# Shaping a nanobody against UPF0102 protein DCS88_08585

A tryptophan closes the chain of our target, the UPF0102 protein DCS88_08585 from Alphaproteobacteria. Its broad ring belongs to a site built from loops, strands and helices, where greasy and charged side chains mingle. What should a nanobody offer such a surface?

The target sequence: MTFWRQWLGRHGETLAEKTLLKDGYLILEKNHTSAMGEMDLIAQKHDNLVFCEVRSRRLVHSEEIGSIGESINAAKQRRLFMLAEAYLQRHPHLHHCVCRFDVILVAKRNQDWQIDWIKDAFRPGW

The starting nanobody: EVQLLESGGGLVQPGGSLRLSCAASGRYLFIFRWAWFRQAPGKERELVSEIDNYGRTKYADSVKGRFTISRDNSKNTLYLQMNSLKPEDTAVYYCNALSFFIPGDDKYWGQGTLVTVSS

Structure prediction before any mutation:
Amino acid sequence: MTFWRQWLGRHGETLAEKTLLKDGYLILEKNHTSAMGEMDLIAQKHDNLVFCEVRSRRLVHSEEIGSIGESINAAKQRRLFMLAEAYLQRHPHLHHCVCRFDVILVAKRNQDWQIDWIKDAFRPGW
Amino acid sequence: EVQLLESGGGLVQPGGSLRLSCAASGRYLFIFRWAWFRQAPGKERELVSEIDNYGRTKYADSVKGRFTISRDNSKNTLYLQMNSLKPEDTAVYYCNALSFFIPGDDKYWGQGTLVTVSS
Repeated sequence: MTFWRQWLGRHGETLAEKTLLKDGYLILEKNHTSAMGEMDLIAQKHDNLVFCEVRSRRLVHSEEIGSIGESINAAKQRRLFMLAEAYLQRHPHLHHCVCRFDVILVAKRNQDWQIDWIKDAFRPGW
Repeated sequence: EVQLLESGGGLVQPGGSLRLSCAASGRYLFIFRWAWFRQAPGKERELVSEIDNYGRTKYADSVKGRFTISRDNSKNTLYLQMNSLKPEDTAVYYCNALSFFIPGDDKYWGQGTLVTVSS
């Protein structure tokens, strides 16, 4: 019984993609997978290269969209950094870019969708 | 396998200028933060300037307005333009880089380049 969770995940990624496109980003990769792990979206706008994790969930009455914005744990962050480095190593033309890790939260409440785009959601120990 | 190599140090008169470079060699590294540190004889190593992945910079008060940090991501290279040099700027200058593609939490350091400001 995972049809609704799979559907929610697929629609959440579609809405996140549209959000990036509406803000002028070019989508370079969708559901990028390698030995290092998975990245939901990779996008570029001018010299900004964004590695984006999408989180989708159905919210109940009392929940706020921010409640699904838990920090990505350190192990997951490290894998995403390694995936980004591997991607850049294969794409030298992108080495000039400023790289960023974003999270897009997509929540369904009743009939409505809410999106919260958290830019620069995590970075190595500054 | 990855090395940071500083260059551009030397002897210069007060009021002069130098440009330091630090290049990362070996495999590509996604560097989130670059920094210049310096250590004068008998003193602790101190932060001179840093620049993050987003281009945000910080400077020690003693160098503000005289030093400019910059980075070239396509060459994995860090620069420090040092103008209006003073004898107090005499030190070994070290570059430092933070990257996450390594098992473990290692920071990369160069071996240093000597800057001497003297008449």

Residues are numbered sequentially along each chain, not by an antibody scheme. Every structure and every verdict on binding here is a computed prediction, untested at the bench. Each candidate is made from the current lead, the best design so far. We begin with a nanobody that cannot be placed reliably on the target, so its contacts are unknown.

## F30Q

What happens if the binder's F30, in CDR1, trades its ring for a polar glutamine? Predicted affinity falls. Neither version has a trustworthy pose, so the loss of useful hydrophobic surface is only a guess.

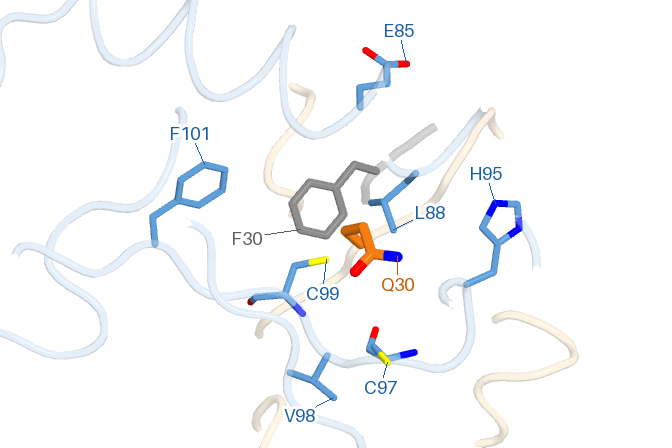
F30Q, with the old side chain gray, the new one orange, and target residues including L88, H95 and C99 blue. Only one of the repeated predictions is pictured each time, with dashes for its possible hydrogen bonds; only those that persist from model to model count as bonds in the text.

## Y54R and F100W

Suppose we put a positive charge in CDR2 with Y54R and a larger ring in CDR3 with F100W: which way does it go? The pair is predicted to weaken binding. The placement stays uncertain, and we cannot assign the loss to either swap.

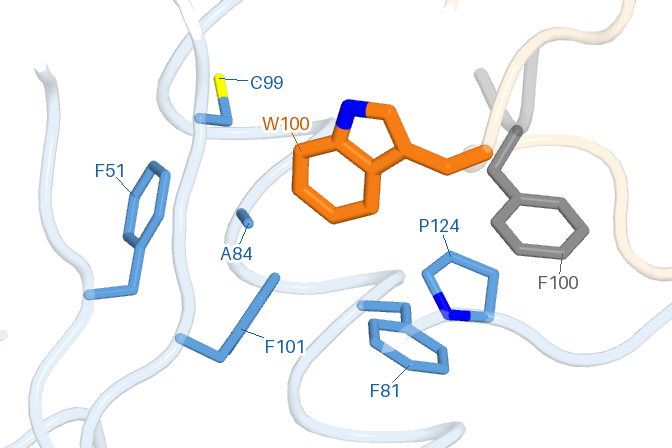
F100W near target F81, F101 and P124, with the old binder laid onto the new pose.

## R33K and Y54F

How about gentler chemistry, with R33K keeping its charge in CDR1 and Y54F removing just a hydroxyl in CDR2? Predicted affinity drops. Even conservative swaps alter hydrogen bonding, though there are no dependable contacts to explain this result.

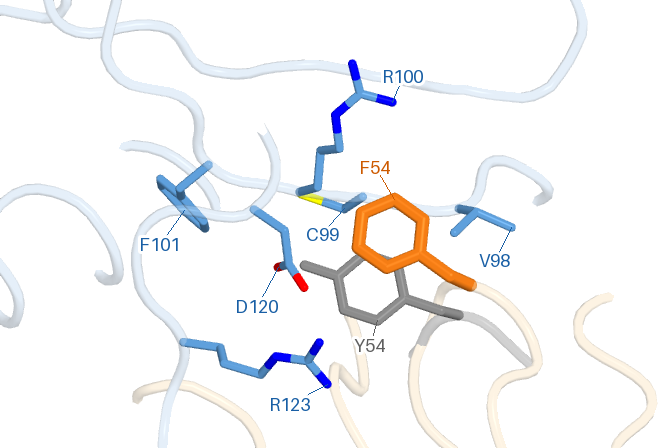
Y54F beside target V98, R100 and D120.

## Y28A and I51N

What do you expect from trimming a CDR1 ring with Y28A while making CDR2 more polar with I51N? This candidate is predicted to bind more weakly, again without a settled pose. Both swaps remove hydrophobic bulk, which could matter to the interface or to the nanobody's own fold.

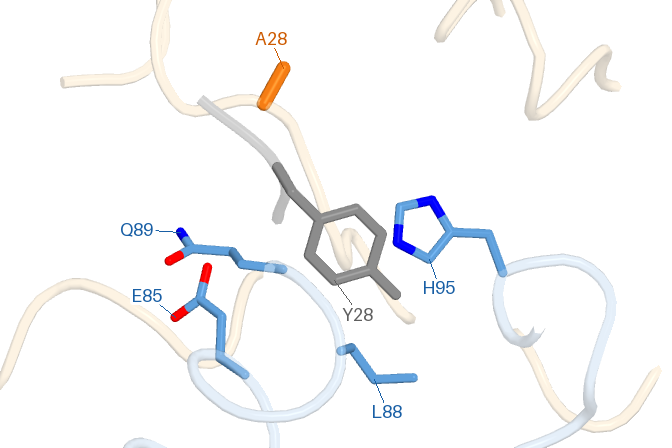
Y28A beside target L88, Q89 and H95.

## Y54R

And Y54R by itself, exchanging the CDR2 ring for a long, charged side chain? Predicted affinity falls, and the starting design remains the current lead. With neither version reliably placed, the cause is unclear.

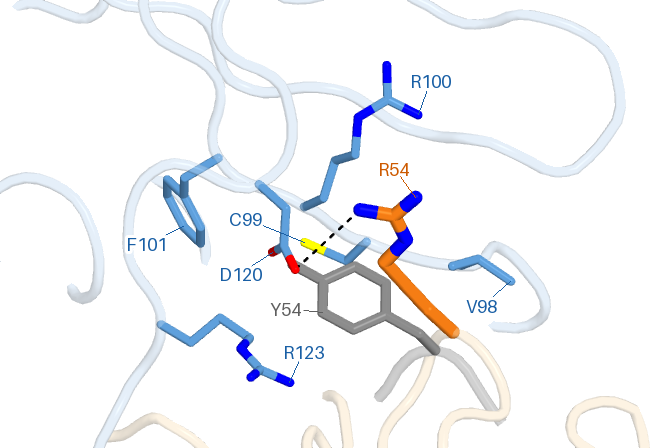
Y54R among target V98, R100, D120 and R123.

## L29H and R33N

What if CDR1 takes a polar ring through L29H and sheds a long, charged side chain through R33N? Predicted affinity rises, making this candidate the current lead.

Now there is a credible pose to read. The binder's H29 rests against E85 on a target helix and hydrogen-bonds to it, while its N33 grazes target W126. The new bond may help, or the arginine may have been too bulky for this spot. The two swaps share the credit.

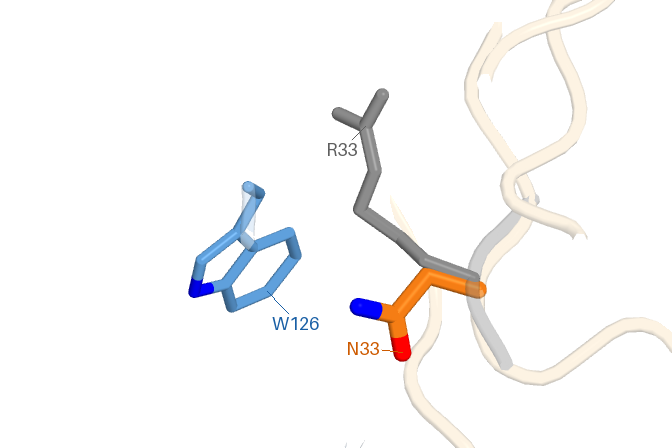
R33N next to target W126.

## F32Y and F100W

The binder's F32, in CDR1, lies against target F101 and P124, and its F100, in CDR3, against target F81 and P124. What comes of enlarging both, with F32Y and F100W? The swaps are predicted to weaken binding, and the pose becomes uncertain. A hydroxyl may sit poorly among greasy neighbours, or the larger rings may crowd their shared proline.

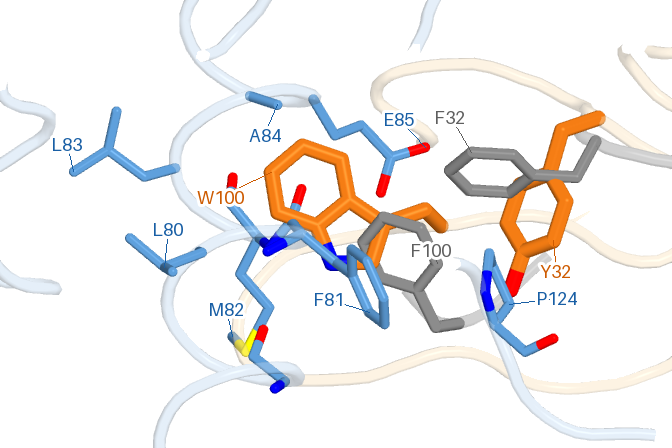
F32Y and F100W laid onto the earlier design's pose, near target F81, E85 and P124.

## N53Y

In CDR2, N53 hydrogen-bonds to the backbone of target C99, part of a strand. How does N53Y fare there? Predicted affinity falls sharply, and no reliable placement remains. A short amide probably reaches that backbone at just the right distance, where tyrosine brings a bulky ring and holds its hydroxyl too far out.

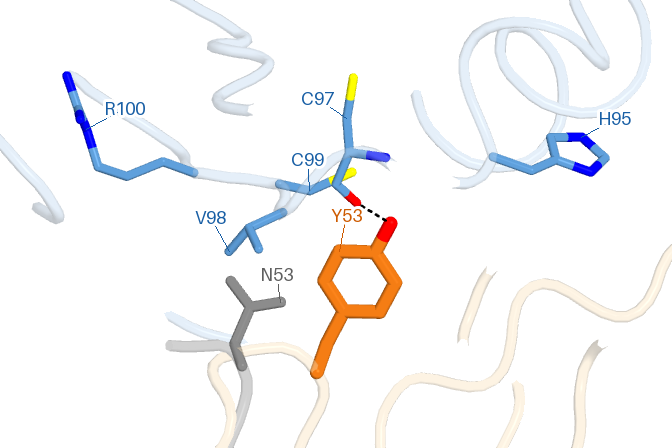
N53Y beside target C97, V98 and C99.

## Y54E and F100N

The binder's Y54 leans on target V98 and D120 and hydrogen-bonds to the latter, while its F100 covers target F81 and P124. What follows if Y54E and F100N replace both rings with smaller polar groups? A steep fall in predicted affinity follows, with no dependable pose. Glutamate may be repelled by target D120, and asparagine probably gives up hydrophobic packing.

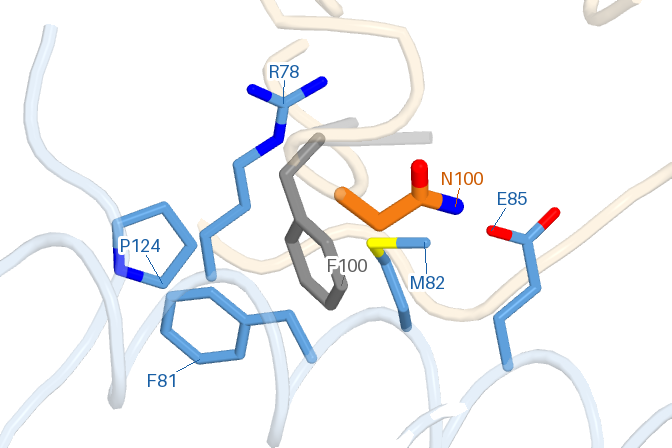
F100N near target F81, M82 and P124.

## Y54R and F101P

Take that same tyrosine, against target V98 and D120, along with the binder's own F101, which rests on target E85 from CDR3. Where do Y54R and F101P take us? Together they are predicted to weaken binding, leaving the placement in doubt. Proline restricts the backbone and lacks an amide hydrogen, so it may disturb CDR3, though this candidate alone cannot separate the swaps.

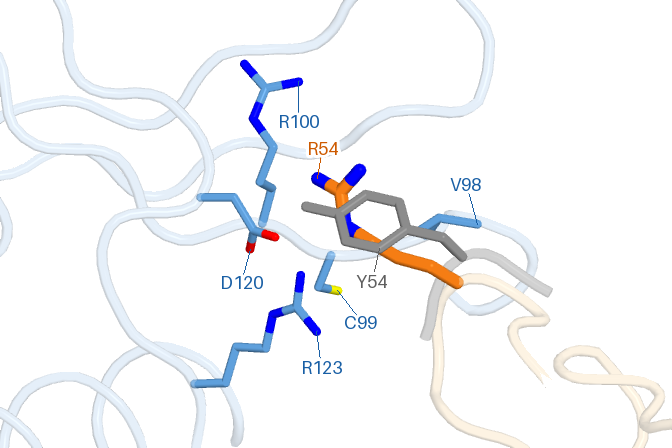
Y54R with target V98, R100 and D120.

## N53Y and F101K

The binder's N53 bonds to the target's C99 backbone, and its F101 touches target E85. What if N53Y comes with F101K, which offers that glutamate a positive charge? Predicted affinity plunges, and the pose is no longer reliable. N53Y had a similarly large effect alone, so we learn only that lysine does not rescue it.

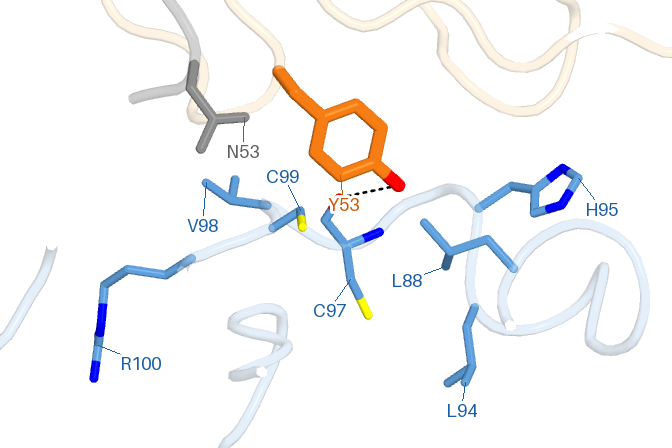
N53Y amid target L88, H95 and C99.

## Y54R with H29 and N33 in place

The binder's Y54 still lies on target V98 and bonds to D120. What does Y54R alone do in the current lead? It is predicted to strengthen binding, and we carry it forward.

The binder's R54 hydrogen-bonds to target N48 and lies along target R100 despite their like charges, as the flat ends of arginines sometimes do. Elsewhere, binder F32 reaches target F81, binder N33 bonds to the target's P124 backbone, and binder N53 settles against target C99. The binder's R27 and H29 lose their packing on target Q89 and E85, respectively.

This swap lowers predicted affinity in the starting design, so its benefit seems to depend on the CDR1 changes. It also points to F101P as the likely liability in the earlier pairing.

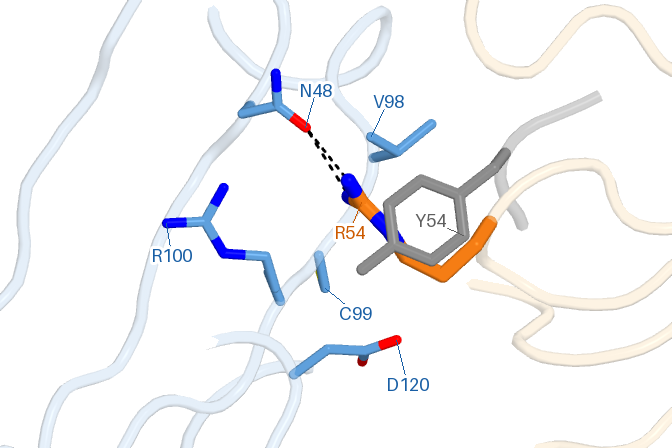
Y54R beside target N48, V98, R100 and D120.

## A35D and K107I

Both A35 in CDR1 and K107 in CDR3 press against the target's terminal W126. How does that ring respond when A35D adds a charge and K107I removes one? Predicted affinity falls a long way, and the nanobody has no clear placement. Burying aspartate against an aromatic face may be costly, and branched isoleucine may not follow the ring as flexible lysine can.

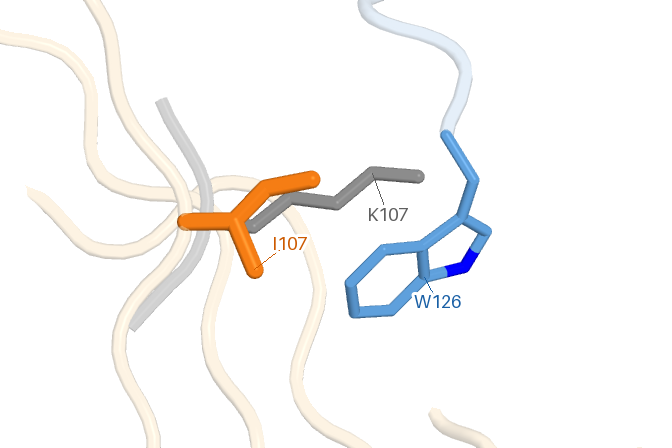
K107I laid onto the earlier design's pose, beside target W126.

## D52Q and R54G

In CDR2, D52 forms a salt bridge with target R123, while R54 meets target N48 and R100. What is the effect of neutralizing both with D52Q and R54G? The pair is predicted to weaken binding greatly, with no trustworthy pose. Glutamine cannot keep the charge pairing and glycine has no side chain to pack, so either could be responsible.

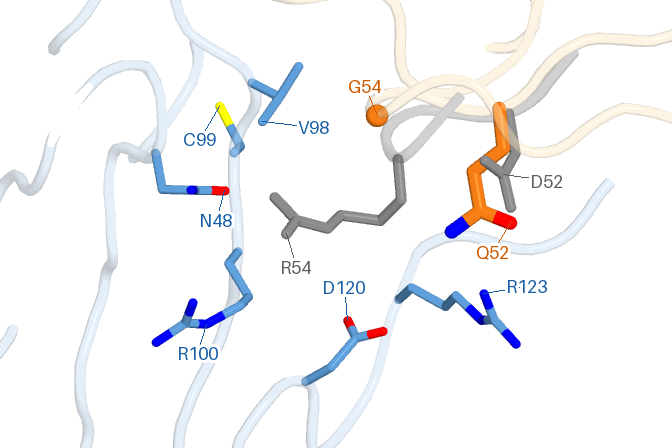
D52Q and R54G laid onto the earlier design's pose, near target N48, R100 and R123.

## Y28V and H29I

In CDR1, Y28 spreads over target L88, Q89 and H95, with a backbone hydrogen bond to Q89, and its neighbour H29 bonds to target E85. How do the branched hydrophobics of Y28V and H29I compare? Predicted affinity falls.

The valine only brushes target Q89 and H95, and the isoleucine skims E85 and H95. Binder F30 gains contact with target H95, but the binder's R27 and R54 lose their bonds to target Q89 and N48, and its F32 leaves target F81. The replacements probably lack the reach and polarity this helical patch favors.

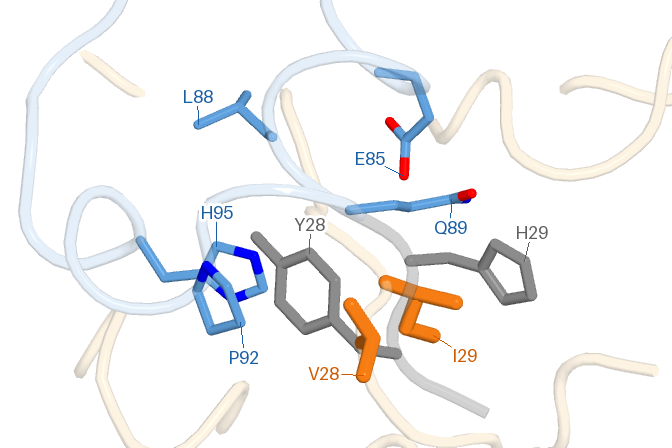
Y28V and H29I against target E85, L88, Q89 and H95.

## Y28T

What if we keep the histidine and make only Y28T, placing a small hydroxyl-bearing side chain where the ring covers target L88, Q89 and H95? Predicted affinity drops steeply, and the pose becomes doubtful. The likely lesson is that tyrosine's broad ring matters here, and a hydroxyl is no substitute.

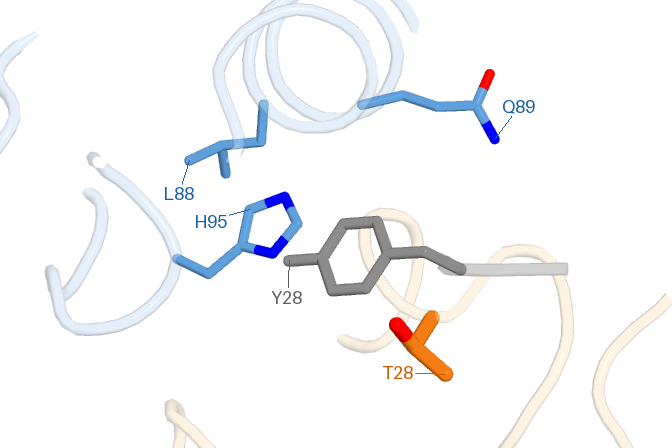
Y28T laid onto the earlier design's pose, near target L88, Q89 and H95.

## F32W and I102G

The binder's F32 sits among target F81, F101 and P124, while I102, in CDR3, scarcely reaches target R78. What happens when F32W enlarges one and I102G strips the other? Predicted affinity rises, and this candidate becomes the current lead.

W32 keeps the old partners, adds target A84, E85 and C99, and hydrogen-bonds to E85. G102 stays at the fringe of target R78, and binder F100 loses contact with target M82. Tryptophan plausibly fills the pocket better while offering a ring NH to the glutamate, a geometry the earlier tyrosine could not copy. Glycine's flexibility may also contribute, since neither swap is tried alone.

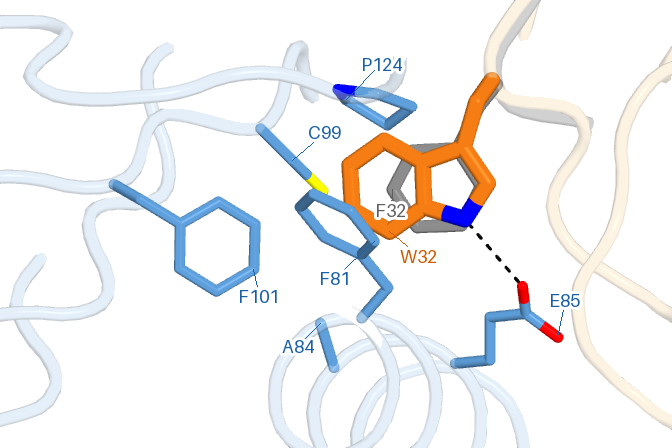
F32W among target F81, A84, E85, C99, F101 and P124.

## What the target wants

The best design overall carries L29H, F32W, R33N, Y54R and I102G, and is predicted to bind far better than the start.

Its sequence: EVQLLESGGGLVQPGGSLRLSCAASGRYHFIWNWAWFRQAPGKERELVSEIDNRGRTKYADSVKGRFTISRDNSKNTLYLQMNSLKPEDTAVYYCNALSFFGPGDDKYWGQGTLVTVSS

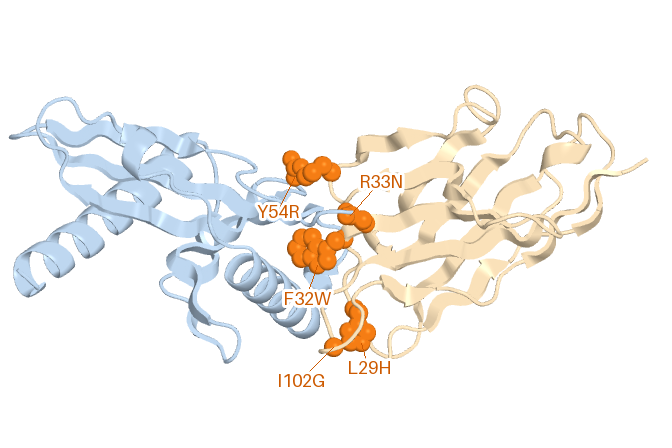
The whole final complex, with the target pale blue, the binder pale orange, and side chains that differ from the start as orange spheres.

The predictions favor aromatic rings against the target's helical face: binder Y28 and F30 around target L88, and binder W32 and F100 against target F81 and P124. Target E85 collects hydrogen bonds from the binder's W32, S99 and CDR3 backbone.

Along the strands and loops, they favor well-placed polar groups. The binder's short N33 and N53 bond to the target backbone at P124 and C99, while its long R54, helpful only after L29H and R33N, reaches target N48. The binder's acidic D52 and D106 pair with target R123 and R78, and its N33 and E50 lie against the terminal W126.

The predictions argue against shrinking binder position 28, putting glutamine at 30, or placing a bulky ring at 53. Less certainly, because the evidence comes from paired swaps, they discourage replacing F100, neutralizing D52, putting proline at 101, or setting an aspartate at 35 against the target's tryptophan.